# Design review: a helical minibinder for a GIY-YIG domain protein

The starting design is a 93-residue minibinder that lies against a largely helical surface of a GIY-YIG domain-containing protein from Bacteroidota. All structures and binding effects here are computed estimates that await experimental confirmation.

Target sequence: MASVYILFSKKLNRYYTGSCLDLSQRLDEHLQGVYPDSFTSKATDWELFLHINDLAYQQARQIELHIKKMKSRTYIENLKKYEDIQTKLIMLYR

Starting design: NEEEEAEAERKEFLREIGKAADELEAEAPEMTLHELKRELVLKIVGVIAVAKDPEVKRKAKEAIRKVENEARTKEEVLALIREVKELIKEALQ

Predicted complex (target, then binder):
């Protein structure tokens, strides 16, 4: 099963969206600087803001792309605040 | 104060949804009907989540039903996008 995750850096005041098969390992990799070409290499204070687990692999990829296309801090914040938006998002990309 | 900040955040989200609805309308020729319907439903759900007026919520829920159960063509979905943009204007009052 896959996950979508959103990180926040207080230093950069920025969100980062990704998807993965192993969230714990992926979070460690971002913090250890394994991805030097990623935007996440610009800070060391990334924290998990939101995650959606138990997704099919392609479902997680589609949700990640949807969130990235929105390019909206407010949308990201409201995904956490209003669980009904998350629930419908999961259902529509099932 | 917290109430004024919450109201400003609600209205900012509604304005963003309105902008996203305009963009969806412009992108529709390049989308499948299924993709267009999916994107519109997500925008309506955002309106329902933050709208304070029960009448706006009721109309938004009816719009979801129409998108999911009645709309069969892109032209029908485009008309529903326009209805949702009017609901957003009502919600911003």
């Amino acid at each position: 099963m896959a996950s979508v995750y959103i990180l926040f850096s207080k230093k950069l005041n920025r969100y980062y969206t990704g998807s993965c098969l192993d969230l714990s390992q992926r979070l460690d990799e971002h913090l250890q600087g394994v991805y030097p070409d990623s935007f996440t290499s610009k800070a060391t204070d990334w924290e998990l803001f939101l995650h959606i687990n138990d997704l099919a692999y392609q479902q997680a990829r589609q949700i990640e792309l949807h969130i990235k296309k929105m390019k909206s801090r407010t949308y990201i914040e409201n995904l956490k605040k209003y669980e009904d938006i998350q629930t419908k998002l999961i259902m529509l990309y099932r | 104060n917290e109430e004024e900040e919450a109201e400003a955040e609600r209205k900012e989200f509604l304005r963003e949804i309105g902008k996203a609805a305009d963009e969806l309308e412009a992108e529709a020729p390049e989308m499948t009907l299924h993709e267009l319907k999916r994107e519109l439903v997500l925008k309506i759900v955002g309106v329902i989540a933050v709208a304070k007026d029960p009448e706006v919520k009721r109309k938004a829920k009816e719009a979801i039903r129409k998108v999911e159960n009645e709309a069969r063509t892109k032209e029908e979905v485009l008309a529903l996008i326009r209805e949702v943009k009017e609901l957003i204007k009502e919600a911003l009052q």

Binder helix 2 runs along the middle of the interface, where Arg38, Val41, Leu42, Val45, Ala49 and Val50 cover a mostly hydrophobic strip formed by target Tyr82, Ile85, Lys88, Leu89, Leu92 and Tyr93. Glu39 hydrogen-bonds to target His66 and Tyr93.

From helix 1, Phe13 nestles among target Thr74, Tyr75, Asn78 and Ile85, Glu16 hydrogen-bonds to target Ser72 and Thr74, and Glu27 pairs with target Lys69. Helix 3 contributes a salt bridge from Glu68 to target Lys88. Every mutation is in the binder, and each trial is compared with the current lead, initially this design.

## Helix 2 and the target's Tyr82–Tyr93 strip

Trial 1, Glu9→Asp/Ala49→Glu/Glu68→Phe, ranks far lower and yields no reliable bound structure. Glu9 only grazes target Lys81, so the other mutations are likelier causes. One puts a charge where alanine meets target Tyr82 and Ile85, and the other removes the acidic partner of target Lys88.

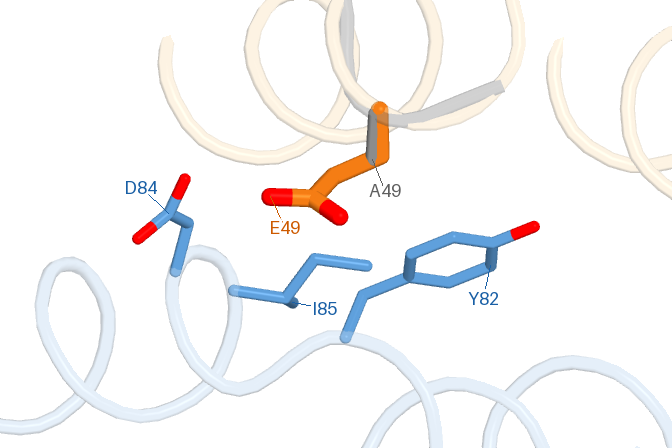
Ala49→Glu overlaid on the earlier pose, with the old side chain gray, the new one orange, and target Tyr82, Asp84 and Ile85 blue. The close-ups each come from a single predicted structure, whose polar contacts are dashed; the text follows the consensus of the predictions, so the two can differ.

In trial 2, Glu27→Asp/Val41→Asp/Glu68→Lys is strongly disfavored by the calculation. The binder's placement is uncertain, but the old contacts suggest reasons. The acid reaching target Lys69 is shortened, a carboxylate replaces valine beside target Leu92, and attraction to target Lys88 may become repulsion.

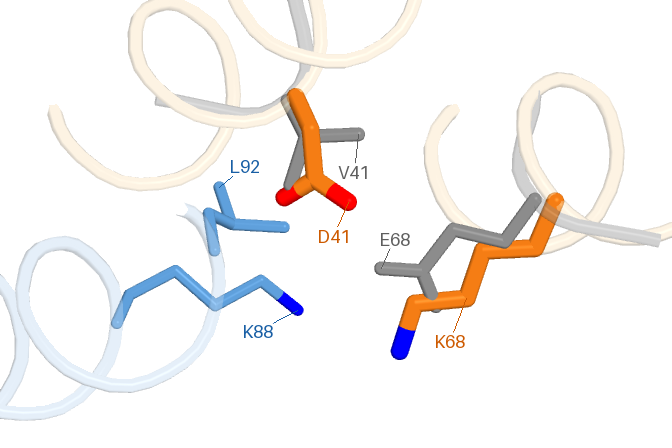
Val41→Asp/Glu68→Lys beside target Lys88 and Leu92.

With Arg38→Val/Ala49→Met in trial 3, predicted binding is much weaker, and no dependable pose emerges. Valine may be too short to cover target Leu92 and Tyr93 as arginine does, while methionine may fit less neatly than alanine against target Tyr82 and Ile85.

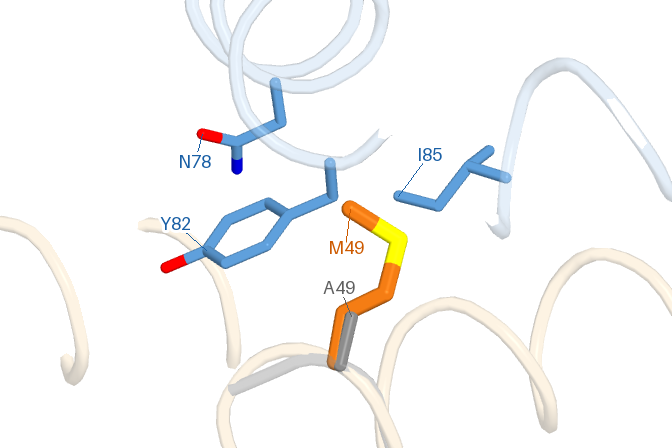
Ala49→Met overlaid on the earlier pose, near target Asn78, Tyr82 and Ile85.

## Helix 1 at target Thr74, and neighboring helix 2

Trial 4 makes Phe13→Ile/Glu16→Tyr, and the modelled interface deteriorates sharply, leaving the binding mode unresolved. The variant gives up both the ring lying against target Tyr75 and the carboxylate that accepts hydrogen bonds from target Ser72 and Thr74. Either loss could loosen helix 1.

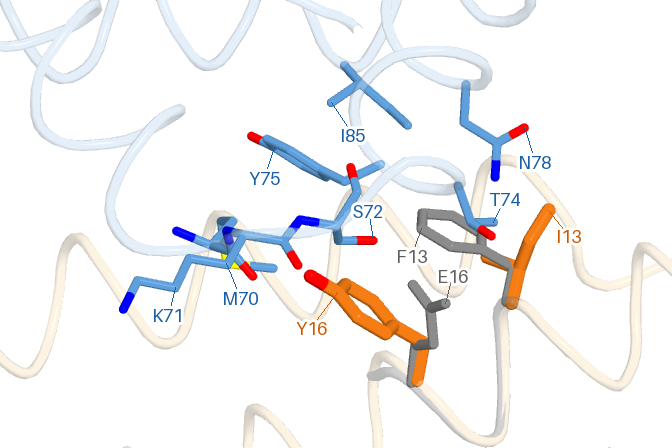
Phe13→Ile/Glu16→Tyr on the earlier pose, with target Ser72, Thr74, Tyr75 and Asn78.

Glu16→Ser/Arg38→Met/Val41→Tyr, trial 5, ranks far below the current lead and cannot be placed reliably. Serine may fall short of target Ser72 and Thr74. Methionine and tyrosine meanwhile reshape the surface that meets target Leu92, so the cause could lie on either helix.

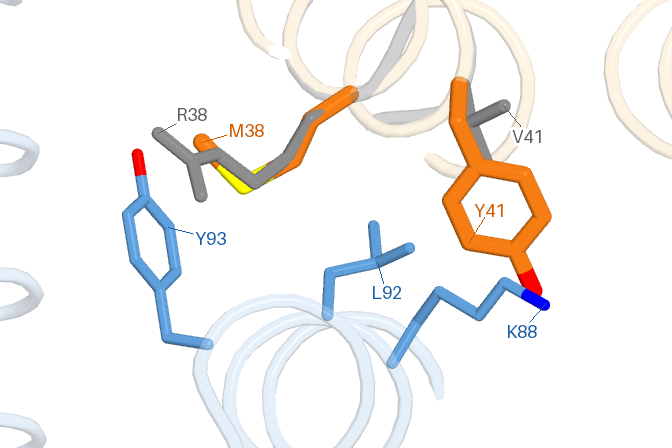
Arg38→Met/Val41→Tyr on the earlier pose, with target Lys88, Leu92 and Tyr93.

Trial 6, Phe13→Gln/Leu42→Tyr, is computed to be highly unfavorable, with no well-defined complex. Both mutations bring polar groups into hydrophobic contacts, glutamine near target Tyr75 and Ile85 and tyrosine near target Leu89 and Leu92. Burying such groups without hydrogen-bond partners could explain the result.

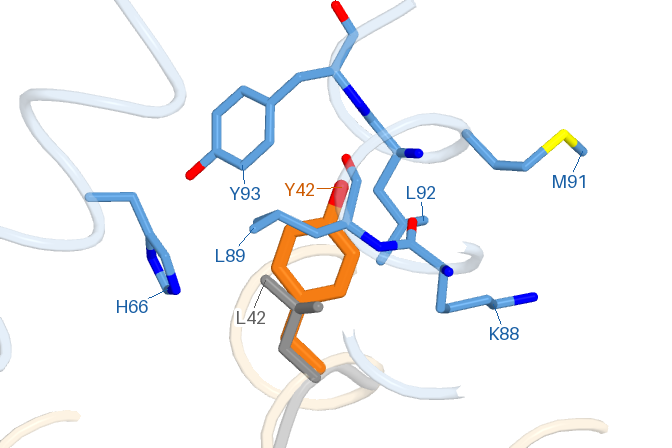
Leu42→Tyr on the earlier pose, among target His66, Lys88, Leu89 and Leu92.

## The contact face of helix 2

For Val41→Glu/Leu42→Phe in trial 7, predicted binding is far weaker and the pose is uncertain. The original side chains sit together on target Leu92. Glutamate could in principle pair with target Lys88, but a charge and a rigid ring may be poor substitutes for this aliphatic pair.

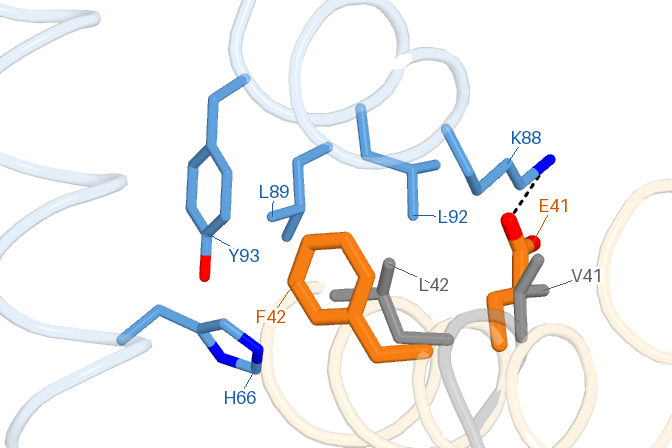
Val41→Glu/Leu42→Phe with target His66, Lys88, Leu89 and Leu92.

Trial 8, Glu39→Ser/Ala49→Met, ranks lower, again without a trustworthy structure. Serine probably cannot reproduce the hydrogen bonds to target His66 and Tyr93. The drop is smaller than in trial 3, which shares Met49, suggesting that in this setting Glu39→Ser costs less than Arg38→Val.

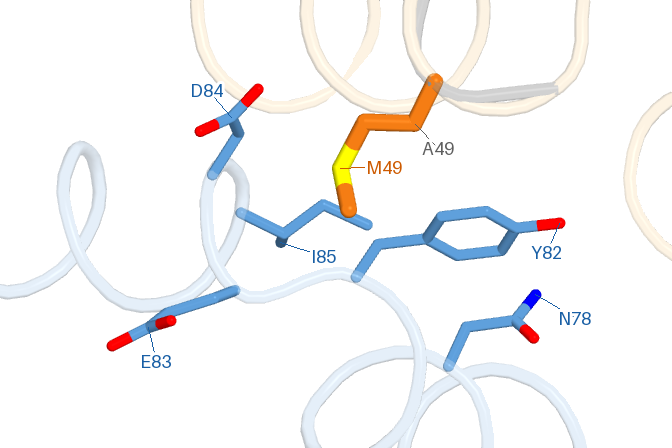
Ala49→Met on the earlier pose, beside target Tyr82, Asp84 and Ile85.

Gly46→Trp/Val50→Phe, trial 9, is heavily disfavored by the calculation, which settles on no clear pose. Gly46 only brushes target Ile85, and Val50 rests on target Tyr82. Adding two large aromatic side chains, with binder Phe13 already against that isoleucine, may overfill the area.

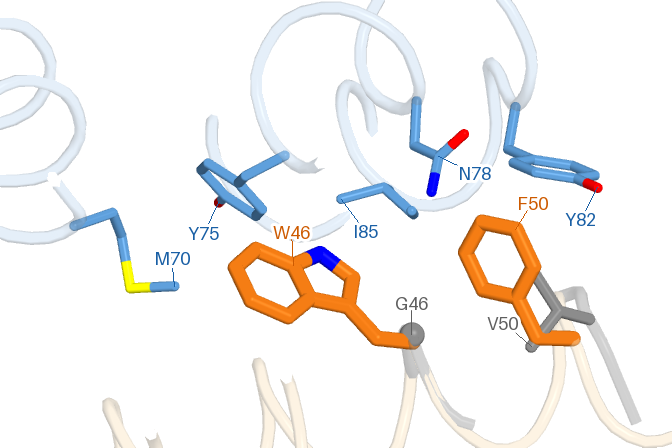
Gly46→Trp/Val50→Phe on the earlier pose, with target Tyr75, Asn78, Tyr82 and Ile85.

Trial 10 makes Glu12→Gln/Gly46→Ala, and the modelled interface improves greatly. The contacts explain little: positions 12 and 46 still only graze target Thr74 and Ile85, respectively, although binder Leu42 gains contact with target Lys88. Alanine may steady helix 2 better than flexible glycine, but removing the charge at position 12 could also contribute. Both mutations pass into the current lead.

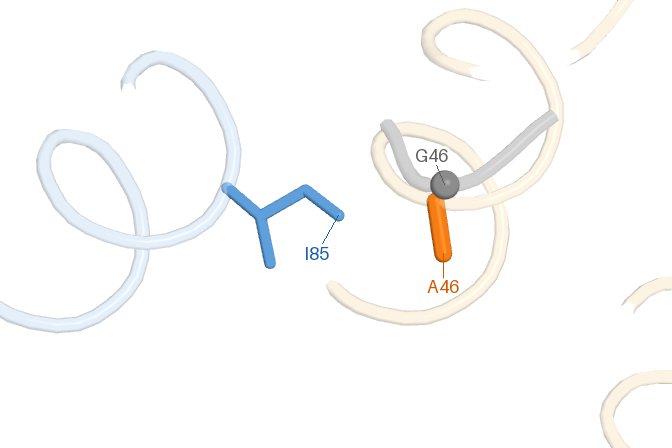
Gly46→Ala next to target Ile85.

## Helices 1 and 2 around target Met70, Tyr75 and Asn78

In trial 11, Ala20→Leu/Val41→Trp ranks far lower, and the binder has no convincing placement. In the current lead, Ala20 touches target Met70 and Val41 lies against target Lys88 and Leu92. Enlarging both side chains may hold the helices away from the target.

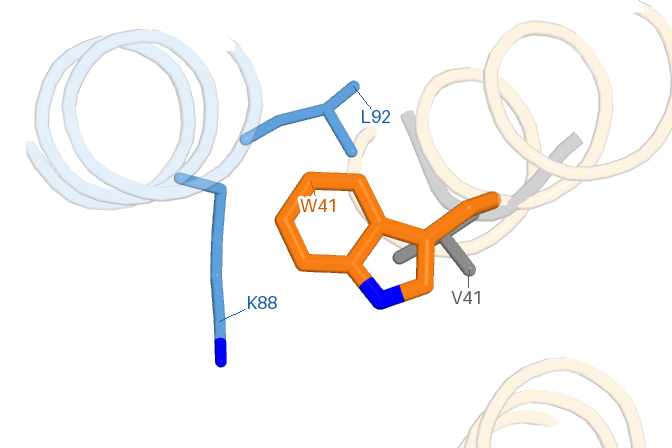
Val41→Trp beside target Lys88 and Leu92.

Trial 12, Glu9→His/Phe13→Ser/Ala46→Tyr, is favored by the calculation. Tyr46 now lies against target Tyr75, Asn78 and Ile85, much of the surface Phe13 covered, and both Tyr46 and Ser13 hydrogen-bond to that asparagine. His9 meets target Thr74 and hydrogen-bonds to target Glu77, whereas Glu9 had no consistent partner.

The aromatic contact has in effect moved from helix 1 to helix 2, with the small serine plausibly making room. No mutation can be credited alone, and all three join the current lead.

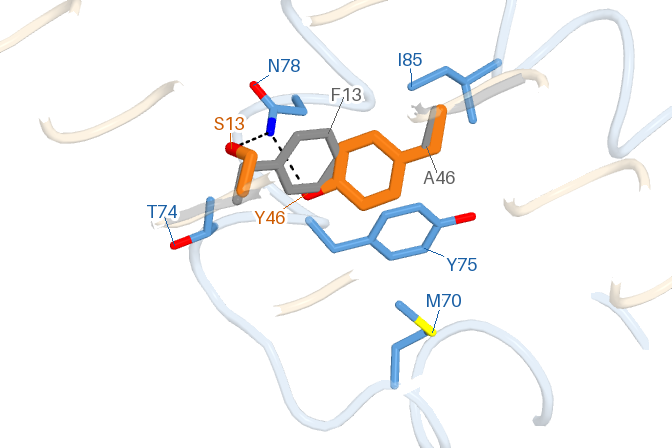
Phe13→Ser/Ala46→Tyr with target Thr74, Tyr75, Asn78 and Ile85.

With Leu42→Phe/Tyr46→Leu in trial 13, predicted binding is much weaker. Phe42 extends to target His66, Tyr75 and Ile85, while Leu46 keeps target Tyr75 and Ile85 but loses both packing and hydrogen bonding with Asn78. Binder Ala20, Glu27 and Val41 also part from target Met70, Lys69 and Lys88, respectively. The wider reach at position 42 apparently does not offset these losses.

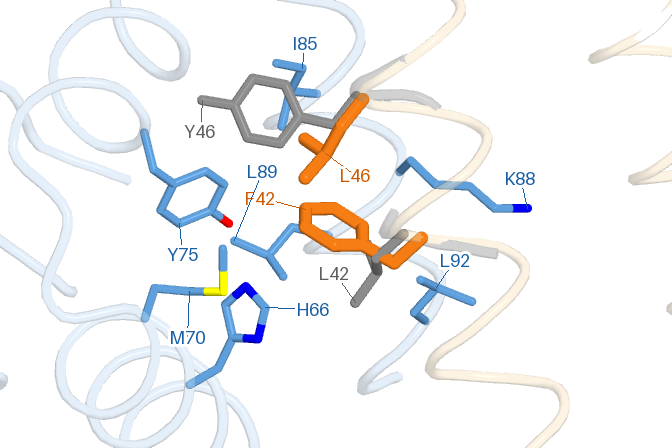
Leu42→Phe/Tyr46→Leu among target His66, Tyr75, Ile85 and Leu89.

Glu16→Asn/Tyr46→Leu, trial 14, is computed to be very unfavorable, and the binder shifts. Asn16 trades the hydrogen bond with target Ser72 for one with the backbone of target Thr44, and Leu46 lands on target Leu27, Glu47 and Leu48. Binder His9 and Ser13 lose their former partners. Together with trial 13, this suggests that Tyr46 helps locate the binder, though neither trial changes it alone.

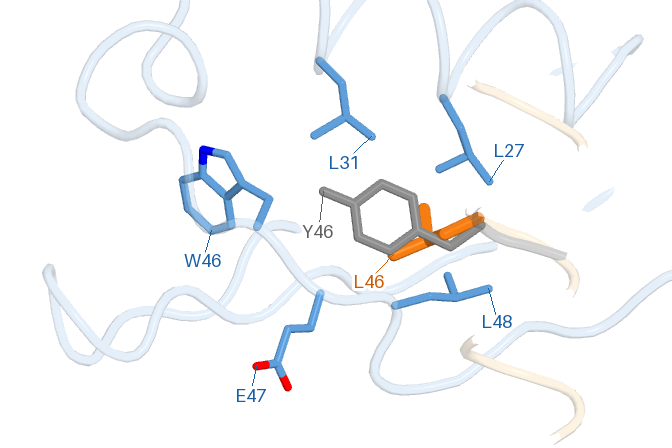
Tyr46→Leu with the old binder overlaid on the new pose, near target Leu27, Glu47 and Leu48.

## The Tyr82 edge of the target site

Trial 15 introduces Val41→Trp/Val50→Met and ranks far lower, with no credible bound arrangement. Compact valines against target Lys88, Leu92 and Tyr82 give way to larger side chains. Trp41 also appears in trial 11, which points to a poor fit there without clearing Met50.

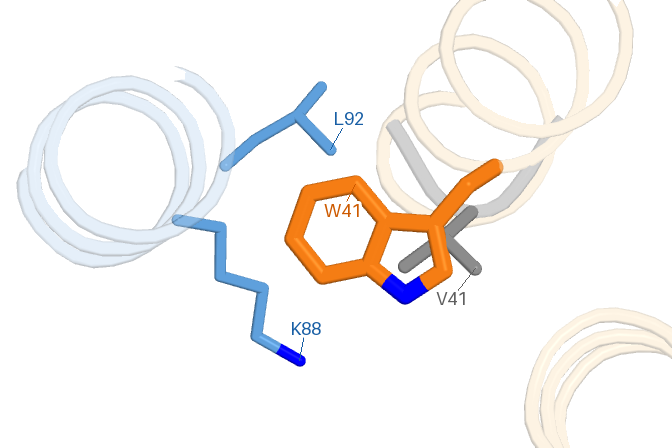
Val41→Trp with target Lys88 and Leu92.

Under Ala20→Met/Ala49→Trp, trial 16, the modelled interface deteriorates. Met20 retains target Met70, and Trp49 adds target Asp84 to alanine's contacts. Hydrogen bonds also form from binder Glu16 to target Thr74 and from binder Tyr46 to the backbone of target Tyr75. However, Val41 loses target Lys88 and Val50 loses target Tyr82, so the added bulk may disturb how helix 2 sits.

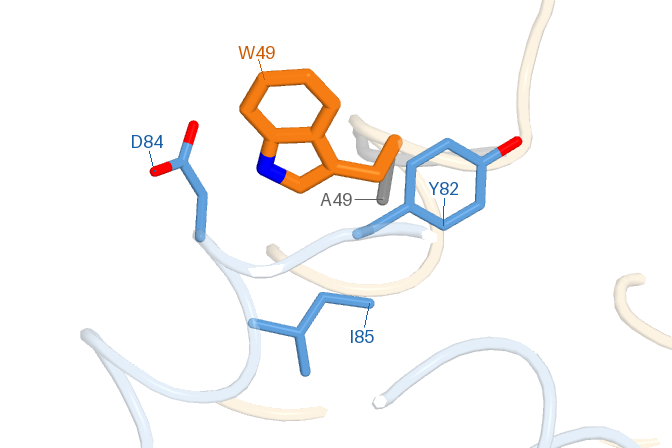
Ala49→Trp against target Tyr82, Asp84 and Ile85.

Trial 17, Val41→Met/Ala49→Met/Val50→Phe, is strongly disfavored by the calculation. Met49 and Phe50 reach no new partners, Met41 keeps target Leu92 but loses Lys88, and binder Val45 leaves target Ile85. Binder His9 exchanges target Thr74 and Glu77 for a hydrogen bond to Asn78. The larger side chains seem to disrupt neighboring contacts for little return.

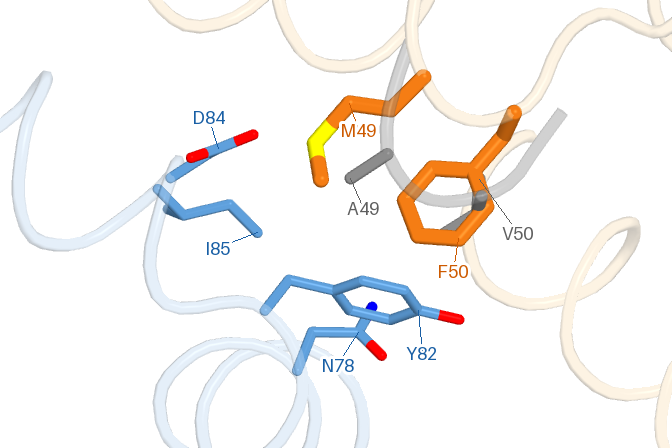
Ala49→Met/Val50→Phe near target Asn78, Tyr82, Asp84 and Ile85.

## Around target His66, Lys88 and Leu89

For trial 18, Leu42→Arg/Val50→Leu, predicted binding is far weaker and the complex is poorly defined. Arginine brings a positive charge to a position that touches target Lys88, Leu89 and Leu92, which is probably costly. An effect of Leu50 beside target Tyr82 cannot be excluded.

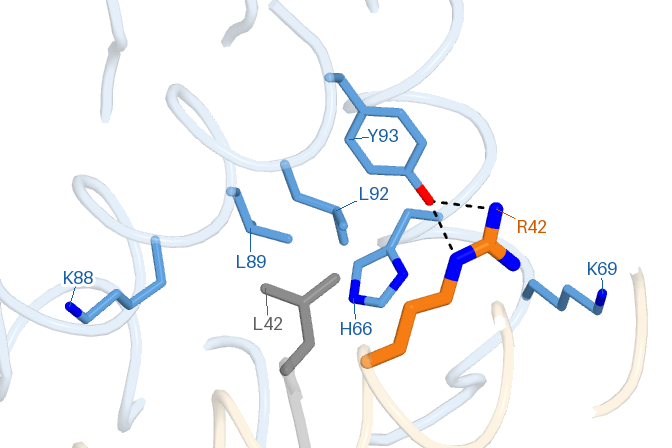
Leu42→Arg among target His66, Lys88, Leu89 and Leu92.

For trial 19, Leu42→Trp/Ile64→Glu, predicted binding is stronger. Trp42 keeps target Leu89 and exchanges Lys88 and Leu92 for His66, Met70 and Tyr75, whose rings and sulfur are good partners for an indole. On helix 3, Glu64 forms a salt bridge with target Lys88, where isoleucine made no lasting contact.

These gains appear to outweigh the loss of the contacts that binder Ala20, Glu27 and Glu39 made with target Met70, Lys69 and Tyr93, respectively. The two contributions cannot be separated, and both mutations are kept.

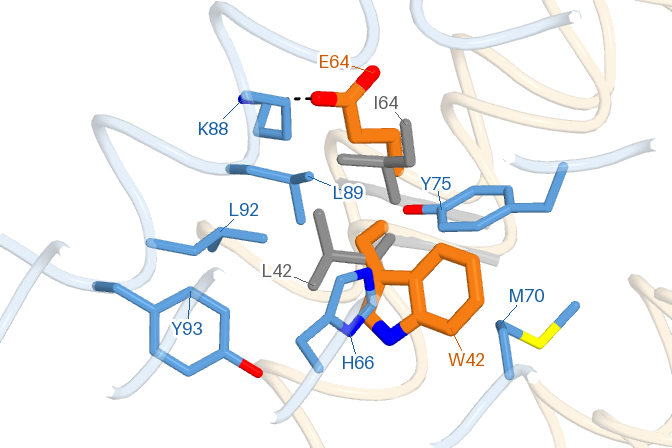
Leu42→Trp/Ile64→Glu with target His66, Met70, Tyr75, Lys88 and Leu89.

## The whole interface

The trial 19 design is the best of the series, ranking far higher than the start with a confidently predicted interface. It differs from the start by Glu9→His/Glu12→Gln/Phe13→Ser/Leu42→Trp/Gly46→Tyr/Ile64→Glu.

Final design: NEEEEAEAHRKQSLREIGKAADELEAEAPEMTLHELKRELVWKIVYVIAVAKDPEVKRKAKEAERKVENEARTKEEVLALIREVKELIKEALQ

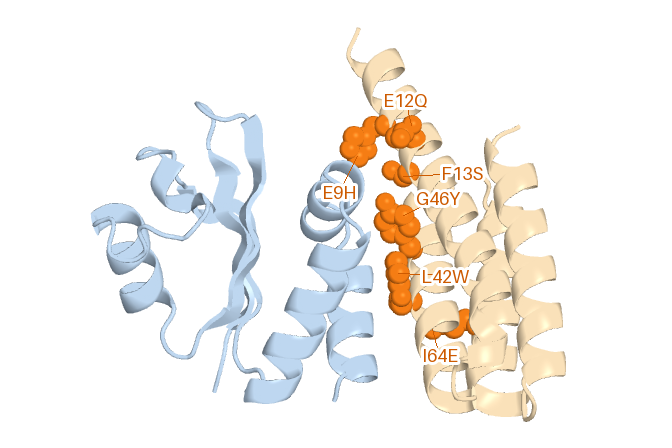
The final complex, with the target pale blue, the binder pale orange and side chains that differ from the start as orange spheres.

The predictions favor a binder whose helix 2 carries two aromatic side chains: Trp42 against target His66, Met70, Tyr75 and Leu89, and Tyr46 against target Tyr75 and Ile85 with a hydrogen bond to Asn78. Around them, the compact, nonpolar Val41, Val45 and Ala49 follow the target's hydrophobic strip, and the long Arg38 side chain covers target Leu92 and Tyr93.

On the flanks, the predictions favor polar partners. His9, Ser13 and Glu16 hydrogen-bond to target Glu77, Asn78 and Ser72, respectively, while Glu64 and Glu68 pair with target Lys88. Ser13 is best treated as a companion to Tyr46, since variants that remove Phe13 without supplying that ring rank far lower.

The calculation disfavors variants with bulky or acidic residues at binder positions 41 and 49, larger residues at 50, leucine in place of Tyr46, or no acid at 16 or 68. Aromatic character at 42 is no guarantee, as the phenylalanine and tyrosine variants rank far lower, along with the arginine variant. Because every trial combines mutations, these preferences are inferences and are best supported in the combinations modelled here.